Client: What surface of the target does this binder cover?

Consultant: The target is an ABM domain-containing protein from Alphaproteobacteria, and the binder, a nanobody, covers one of its helices and the neighbouring strands. Every structure and outcome here is computed by comparing predicted interfaces, and none is measured.

Client: These are the sequences, numbered sequentially rather than by an antibody scheme.

Target: MSILANHISIVTVTYANKAEAIASQALAETMMEKIALDNGCSRVRCYLSGESTRMILFEYQNEESQKKVVESLIEYSKIHSEAFQIKMNTVRGKLLSDSFKEK

Starting binder: QVQLVESGGGLVQAGGSLRLSCAASGFTSDVWRMEWYRQAPGKEREGVAGIYSLGHGTRYADSVKGRFTISRDNAKNTVYLQMNSLKPEDTAVYYCNVILAPDPLDFDDYWGQGTQVTVSA

This is the structural model for those sequences.
Amino acid sequence: MSILANHISIVTVTYANKAEAIASQALAETMMEKIALDNGCSRVRCYLSGESTRMILFEYQNEESQKKVVESLIEYSKIHSEAFQIKMNTVRGKLLSDSFKEK
Amino acid sequence: QVQLVESGGGLVQAGGSLRLSCAASGFTSDVWRMEWYRQAPGKEREGVAGIYSLGHGTRYADSVKGRFTISRDNAKNTVYLQMNSLKPEDTAVYYCNVILAPDPLDFDDYWGQGTQVTVSA
């Protein structure tokens, strides 16, 4: 049995209003997600919570990949913070189990 | 506390060389970018060269490509700008900028006080 030590970042971003949350998601789909996936992120999942909060799940194979993805996103992070007034929170995690339902 | 100390500026004749240093301390993250900016009198500050902590590359303004080389010494948390073939239009105050990025979409931004470079004709 091989348990990959998967790492996750969960980023919660609250915007001033729904329109900014939607615009930020469009920017993420055209820029952020591609940059992340190209630089070591194995999956990006974006969720809307309420009307103006995005939850973004970044999955990585290991801590080294997480650092490379974060570095690759520095310029995007500046654009994002300049374009929108945001409040952010981030937590990190390591995979303990991976259960899923087959068809 | 993050602190940045620039050094290496001075007066040099056109065609000469200078090496700028930016020594950083107090870092709280392994993921960061250092970048040199410059500002000539009466002009807006402009980016000159940048380097990432994990070696994801370097970048240069078109006006300095081939003449300037940015490099780093991770053991000393120091970034260098080797400036060759200097021209009078390179005269400016040069600033070190550091961005620390501990998590995706998050960052802290720091600036040094600047070092003067003057290139005489």

The first mutant combines Asp30Trp in CDR1 with Ile99Lys in CDR3. Asp30 forms a salt bridge with the target's Lys67, and Ile99 rests against its Ile74. Is this predicted to bind less well than the starting parent?

Consultant: Yes, far less well, with no reliable pose. Removing a charge pair and putting a charge beside a hydrophobic residue could each hurt, but their effects can't be separated.

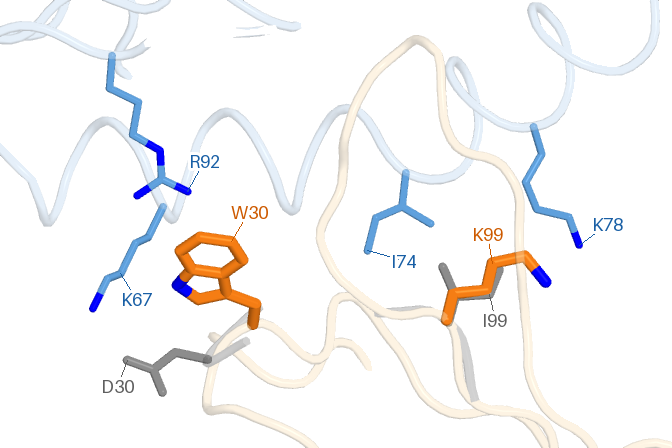
Asp30Trp and Ile99Lys overlaid on the parent's pose near target Lys67 and Ile74, with old side chains gray, new ones orange and target residues blue. Here and below, any dashes link polar atoms that lie close in one sampled model; the discussion ignores those that don't recur across predictions.

Client: Tyr52 in CDR2 touches the target's Glu71 and Ile74 and hydrogen-bonds to Glu75. What is the predicted consequence of Tyr52Ser, again with Ile99Lys?

Consultant: Decline. It is steep, and no dependable pose emerges. Both mutations remove nonpolar cover from Ile74, which may be why.

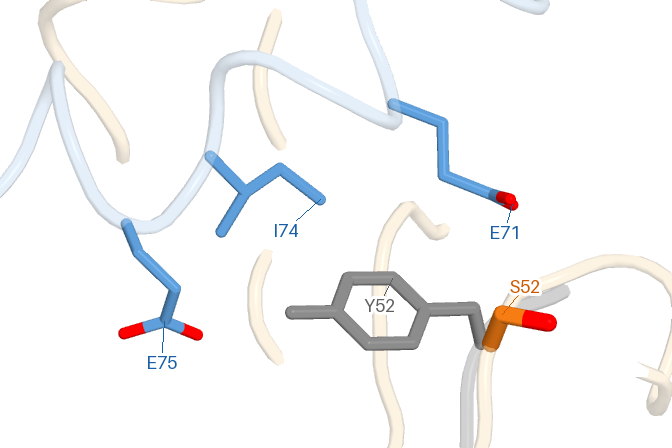
Tyr52Ser overlaid on the parent's pose, with target Glu71, Ile74 and Glu75.

Client: In CDR3, Pro104 sits against the target's Ser9, Val11, Phe58 and Val70. Leu105 touches Tyr76 and Met88, and its backbone bonds to Ser77. Does Pro104Tyr with Leu105Thr tend to improve or spoil modelled binding?

Consultant: It tends to spoil it badly, leaving the placement uncertain. Tyrosine may crowd the proline's site and threonine offers less hydrophobic surface, though either could be responsible.

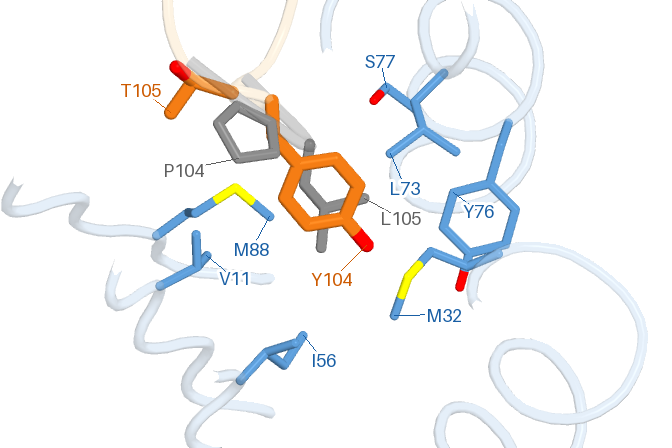
Pro104Tyr and Leu105Thr near target Val11, Leu73, Tyr76 and Met88.

Client: Val31 in CDR1 lies against the target's Lys67, Val70 and Glu71. In the model, does Val31Asp with Leu105Ile tighten or loosen the complex?

Consultant: It loosens it greatly, and no pose is trustworthy. Aspartate could be repelled by Glu71, while isoleucine branches closer to the backbone than leucine and may fit differently.

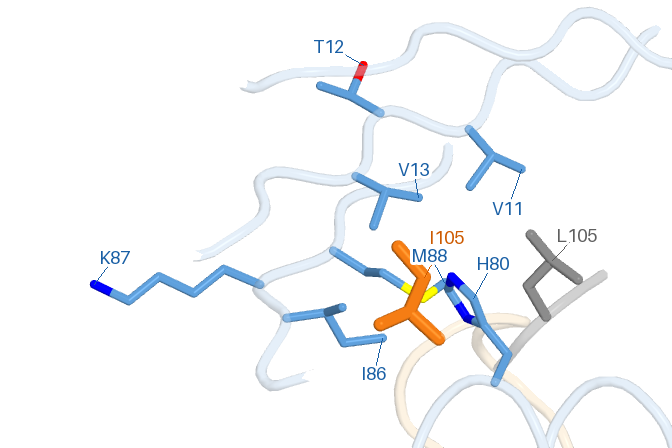
Leu105Ile overlaid on the parent's pose, near target Val11, His80 and Met88.

Client: Say we combine Tyr52Ser and Leu105Ile, altering the contacts with both Glu75 and Met88. Predicted gain, loss, or no real change?

Consultant: A large loss, again without a settled pose. Neither mutation appears alone, so I can't divide the blame.

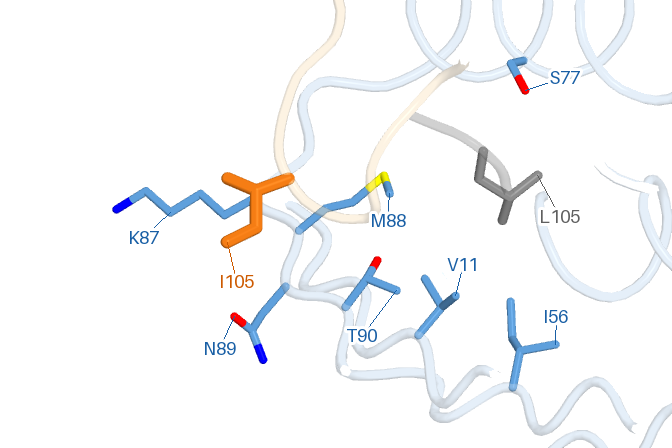
Leu105Ile overlaid on the parent's pose, near target Val11, Ile56, Ser77 and Met88.

Client: Tyr52Phe removes only the hydroxyl that bonds to the target's Glu75. Is that expected to be a better binder than the parent?

Consultant: No, a much poorer one, with no convincing pose. The hydrogen bond may help in this parent, but such a large effect is hard to assign to one bond.

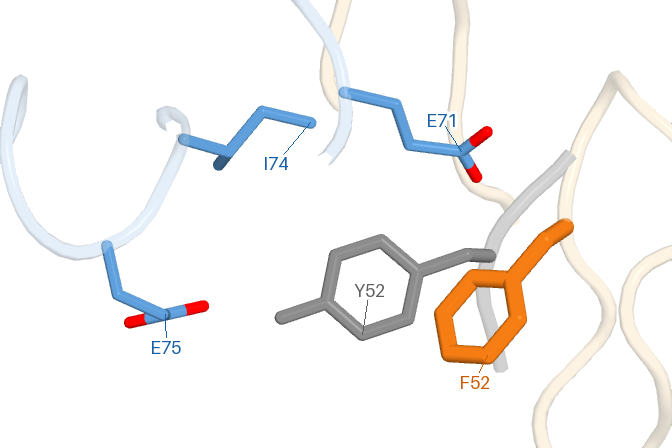
Tyr52Phe beside target Glu71, Ile74 and Glu75.

Client: Pro102 in CDR3 makes a backbone hydrogen bond to the target's Arg92. Does Pro102Tyr bind less well in the prediction?

Consultant: No, it binds better and becomes the parent. The backbone keeps Arg92 and also bonds to Gln66, while the binder's Asp103 gains a hydrogen bond to Thr90 and its Leu54 loses contact with Lys68. Since the new bond at 102 comes from the backbone, I suspect the loop settles differently without proline.

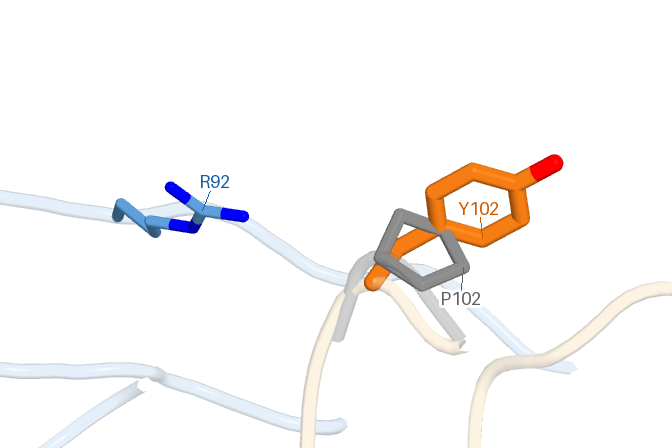
Pro102Tyr beside target Arg92.

Client: Leu54 in CDR2 touches the target's Lys67 and Glu71, and Phe107 in CDR3 lies on Ser77, Lys78 and Ser81. A verdict on the modelled effect of Leu54Tyr with Phe107Asn?

Consultant: Decline. It is a large one. Tyr54 keeps Lys67 and a backbone bond to Glu71 but no longer packs against Glu71, Asn107 only grazes Ile74 and Ser77, and Tyr102 loses Gln66. Losing the phenyl ring's broad contact is a plausible contributor.

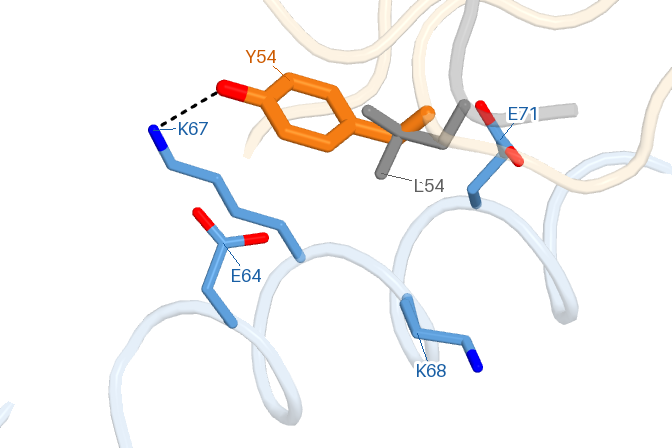
Leu54Tyr near target Glu64, Lys67, Lys68 and Glu71.

Client: Back to Val31, against Lys67, Val70 and Glu71. Does Val31His tend to improve or spoil predicted binding?

Consultant: It tends to spoil it. Histidine touches only Lys67. The binder's Leu105 gains Phe58, but Tyr52 loses Ile74 and Glu75, and Leu54 loses its backbone bond to Glu71. The larger, polar ring seems to disturb neighbouring CDR2.

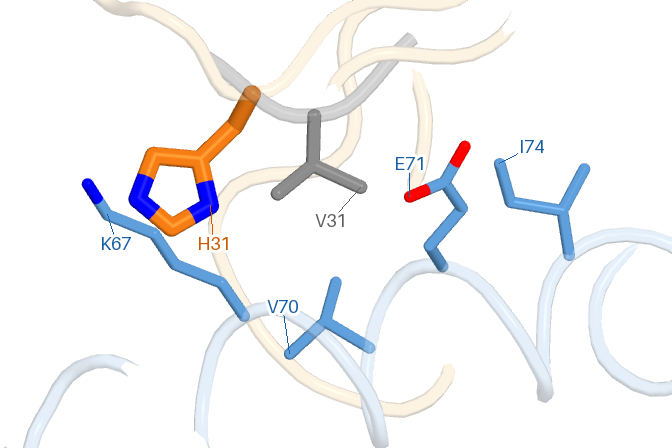
Val31His near target Lys67, Val70, Glu71 and Ile74.

Client: Gly55 in CDR2 hardly reaches the target's Glu71. Leu105 now touches Val11 and Tyr76, with its backbone bond to Ser77. Does Gly55Val with Leu105Tyr tighten or loosen the modelled complex?

Consultant: It tightens it, and both mutations pass into the new parent. Val55 meets Lys68 and bonds to Glu71 through its backbone. Tyr105 keeps the Ser77 bond, nestles among Val11, Met32, Ile56, Phe58, Tyr76, His80 and Met88, and hydrogen-bonds to Arg54 and Tyr76 of the target. Asp103 gives up its Thr90 bond. Tyrosine seems suited to a hydrophobic pocket with polar partners in reach, though this mutant can't apportion the credit.

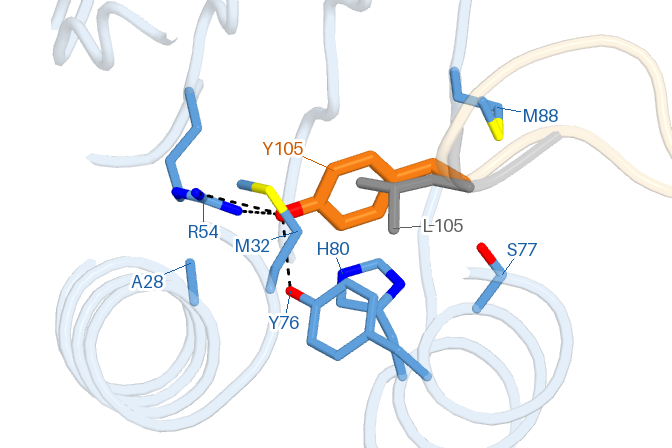
Leu105Tyr among target Met32, Arg54, Tyr76, His80 and Met88.

Client: Say we put Tyr105Asp into that pocket. Gain, loss, or no real change in computed binding?

Consultant: A heavy loss, with no credible pose. Aspartate is probably too short to fill the pocket, and burying its charge would be costly.

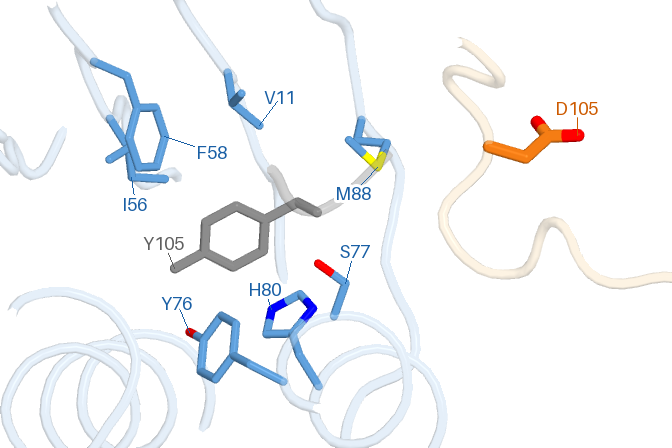
Tyr105Asp overlaid on the parent's pose, near target Val11, Ile56, Phe58 and Tyr76.

Client: Tyr52 still contacts Glu71, Ile74 and Glu75. Is the Tyr52Arg version a better predicted binder?

Consultant: No, a poorer one. Despite the nearby glutamates, arginine forms no salt bridge and only rests against Glu71. The binder's Val55 also packs there now, but His56 loses its Glu71 bonds and its Ser72 contact. Apparently an opposite charge nearby isn't enough.

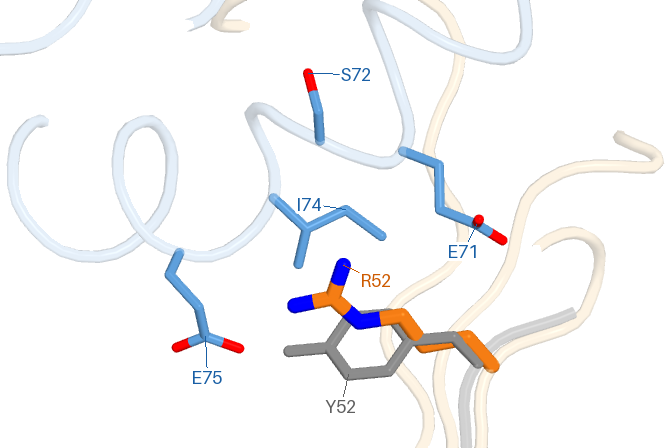
Tyr52Arg near target Glu71, Ser72, Ile74 and Glu75.

Client: At the same site, is Tyr52Leu expected to bind less well than the parent?

Consultant: No, about as well, and the parent stays. Leucine also touches only Glu71, and His56 suffers the same losses, while the binder's Tyr37 gains a hydrogen bond to Lys78, which may compensate. So the Tyr52 bond to Glu75 looks dispensable here, and the contacts don't explain why phenylalanine fares so badly in the starting design.

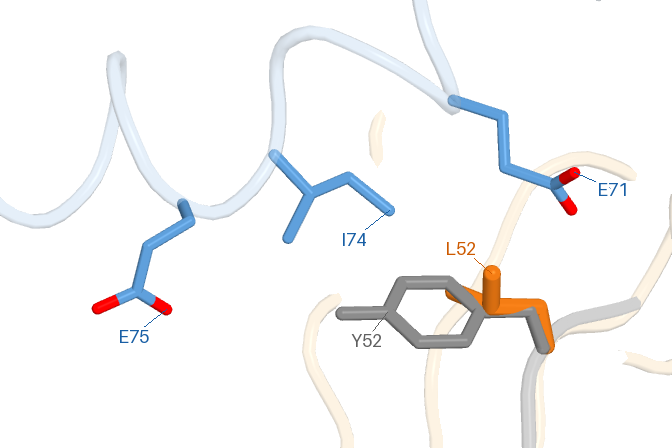
Tyr52Leu beside target Glu71, Ile74 and Glu75.

Client: Tyr105Leu returns the pocket residue to leucine while keeping Val55. The predicted consequence?

Consultant: Decline. It is severe, and Leu105 makes no stable contact with the target. That suggests the earlier gain depends on Tyr105 and that Val55 alone can't supply it. Why leucine loses a site it holds in earlier parents is unclear.

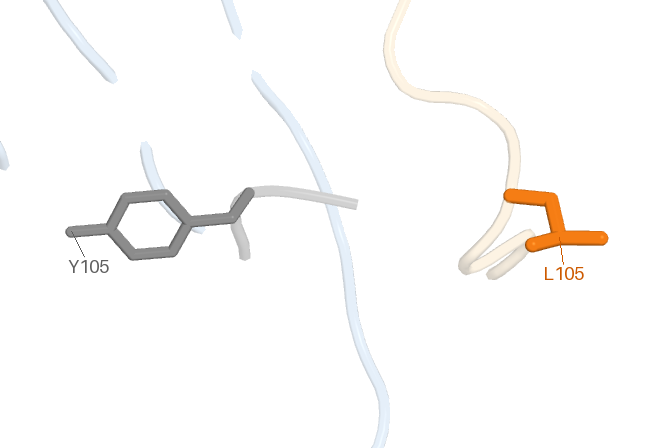
Tyr105Leu, with the parent overlaid on the mutant's pose and no target residue near enough to draw.

Client: Phe107 covers the target's Ser77, Lys78 and Ser81. Does Phe107Ala tend to improve or spoil binding in the model?

Consultant: It tends to spoil it severely. Alanine just brushes Ser77, and Tyr105 loses Met88. As with asparagine, a small side chain seems unable to replace the ring along this helix.

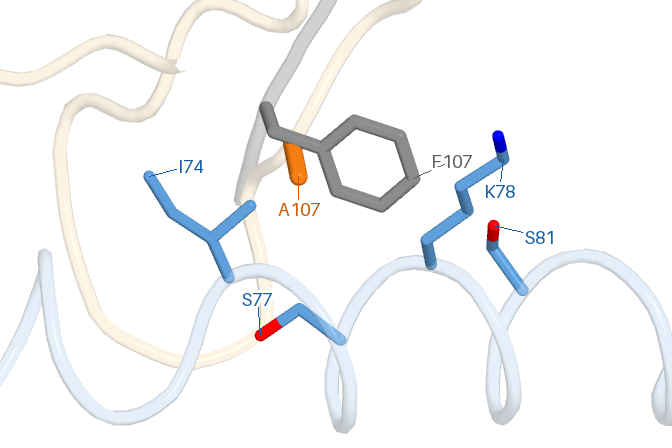
Phe107Ala near target Ile74, Ser77, Lys78 and Ser81.

Client: Tyr102 bonds to the target's Gln66 and Arg92 through its backbone. Does Tyr102Gly tighten or loosen the predicted complex?

Consultant: It loosens it sharply, leaving no reliable pose. Glycine could make the same backbone bonds, so it may leave the loop too flexible to hold them.

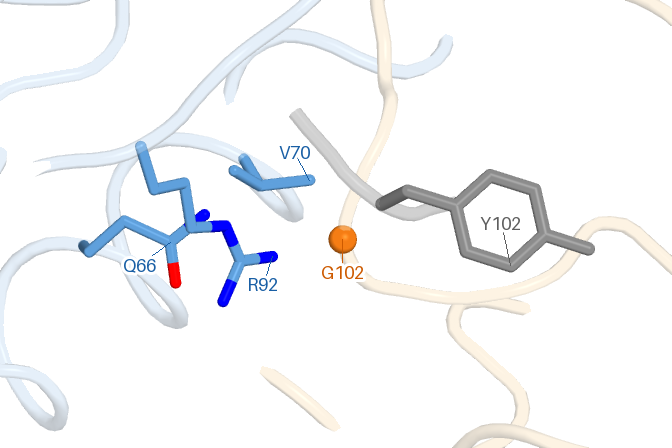
Tyr102Gly overlaid on the parent's pose, near target Gln66, Val70 and Arg92.

Client: Asp30 pairs with the target's Lys67, and Pro104 now sits against Phe58, Val70 and Leu73. Say we introduce Asp30Gly with Pro104Arg. Modelled gain, loss, or no real change?

Consultant: A large loss, with the placement uncertain. The salt bridge is removed and a long, charged side chain replaces a compact one in a hydrophobic site. Either might account for it.

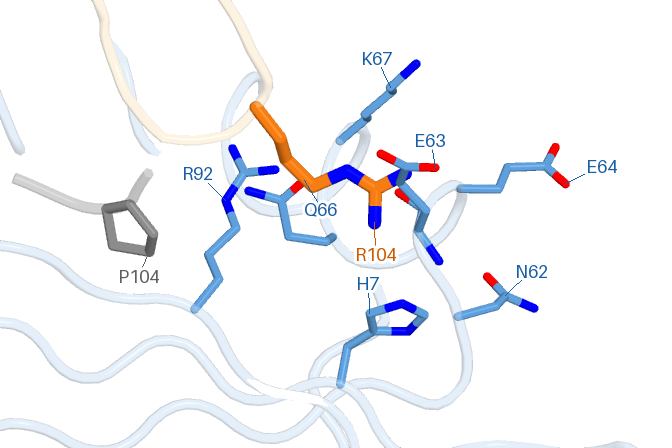
Pro104Arg overlaid on the parent's pose, near target Gln66, Lys67 and Arg92.

Client: Val31Ile adds one carbon to the residue touching Lys67, Val70 and Glu71. Is it expected to be the better binder?

Consultant: No, it's poorer. Isoleucine keeps those contacts, but Tyr52 loses its bond to Glu75 and His56 its bonds to Glu71. As with histidine, extra bulk appears to unsettle CDR2.

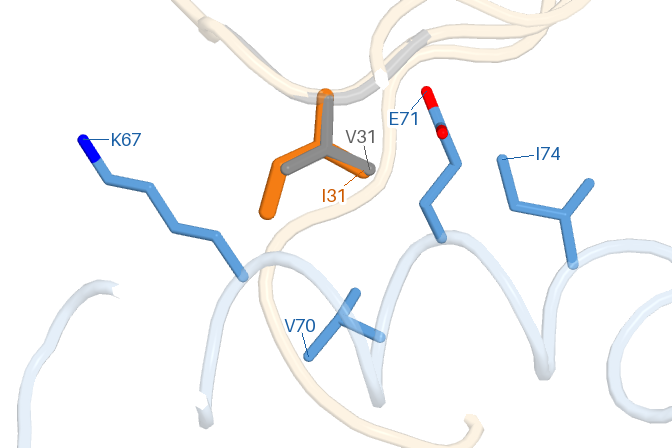
Val31Ile near target Lys67, Val70, Glu71 and Ile74.

Client: Ala101 in CDR3 touches the target's Ile74. Is Ala101Phe predicted to bind less well than the parent?

Consultant: Yes, far less well. The ring reaches Val70, Ile74 and Ser77, but the binder's Ile99 loses Ile74. It probably crowds a close fit, so the added contacts don't help.

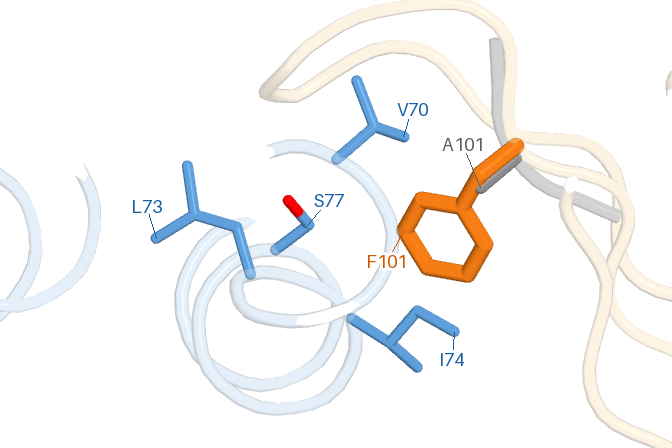
Ala101Phe near target Val70, Leu73, Ile74 and Ser77.

Client: Which design is best overall?

Consultant: The one carrying Gly55Val, Pro102Tyr and Leu105Tyr. It is predicted to bind far better than the starting design, with moderate confidence in the interface.

Final binder: QVQLVESGGGLVQAGGSLRLSCAASGFTSDVWRMEWYRQAPGKEREGVAGIYSLVHGTRYADSVKGRFTISRDNAKNTVYLQMNSLKPEDTAVYYCNVILAYDPYDFDDYWGQGTQVTVSA

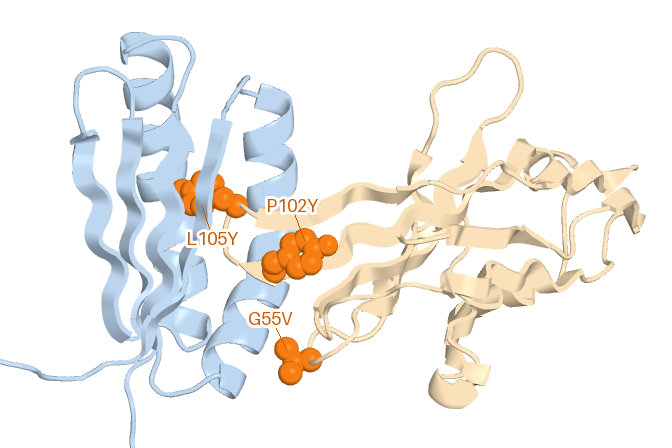
The whole final complex, with the target pale blue, the binder pale orange and the side chains of Val55, Tyr102 and Tyr105 as orange spheres.

Client: So what does this target want from a binder?

Consultant: The predictions favor a CDR3 with Tyr105 filling the hydrophobic pocket and bonding to the target's Arg54 and Tyr76, and with the ring of Phe107 lying along the helix. They favor tyrosine over proline or glycine at 102, beside the salt bridge from Asp103 to the target's Arg92, and small side chains at Val31 and Ala101.

CDR2 holds the target's Glu71 through hydrogen bonds from Ser53 to His56, and position 52 takes tyrosine or, in the final background, leucine. Asp30, Ile99 and Pro104 look worth keeping, though they change only in double mutants. The predictions disfavor extra bulk at 31 or 101, smaller side chains at 105 or 107, and charge in the hydrophobic pocket.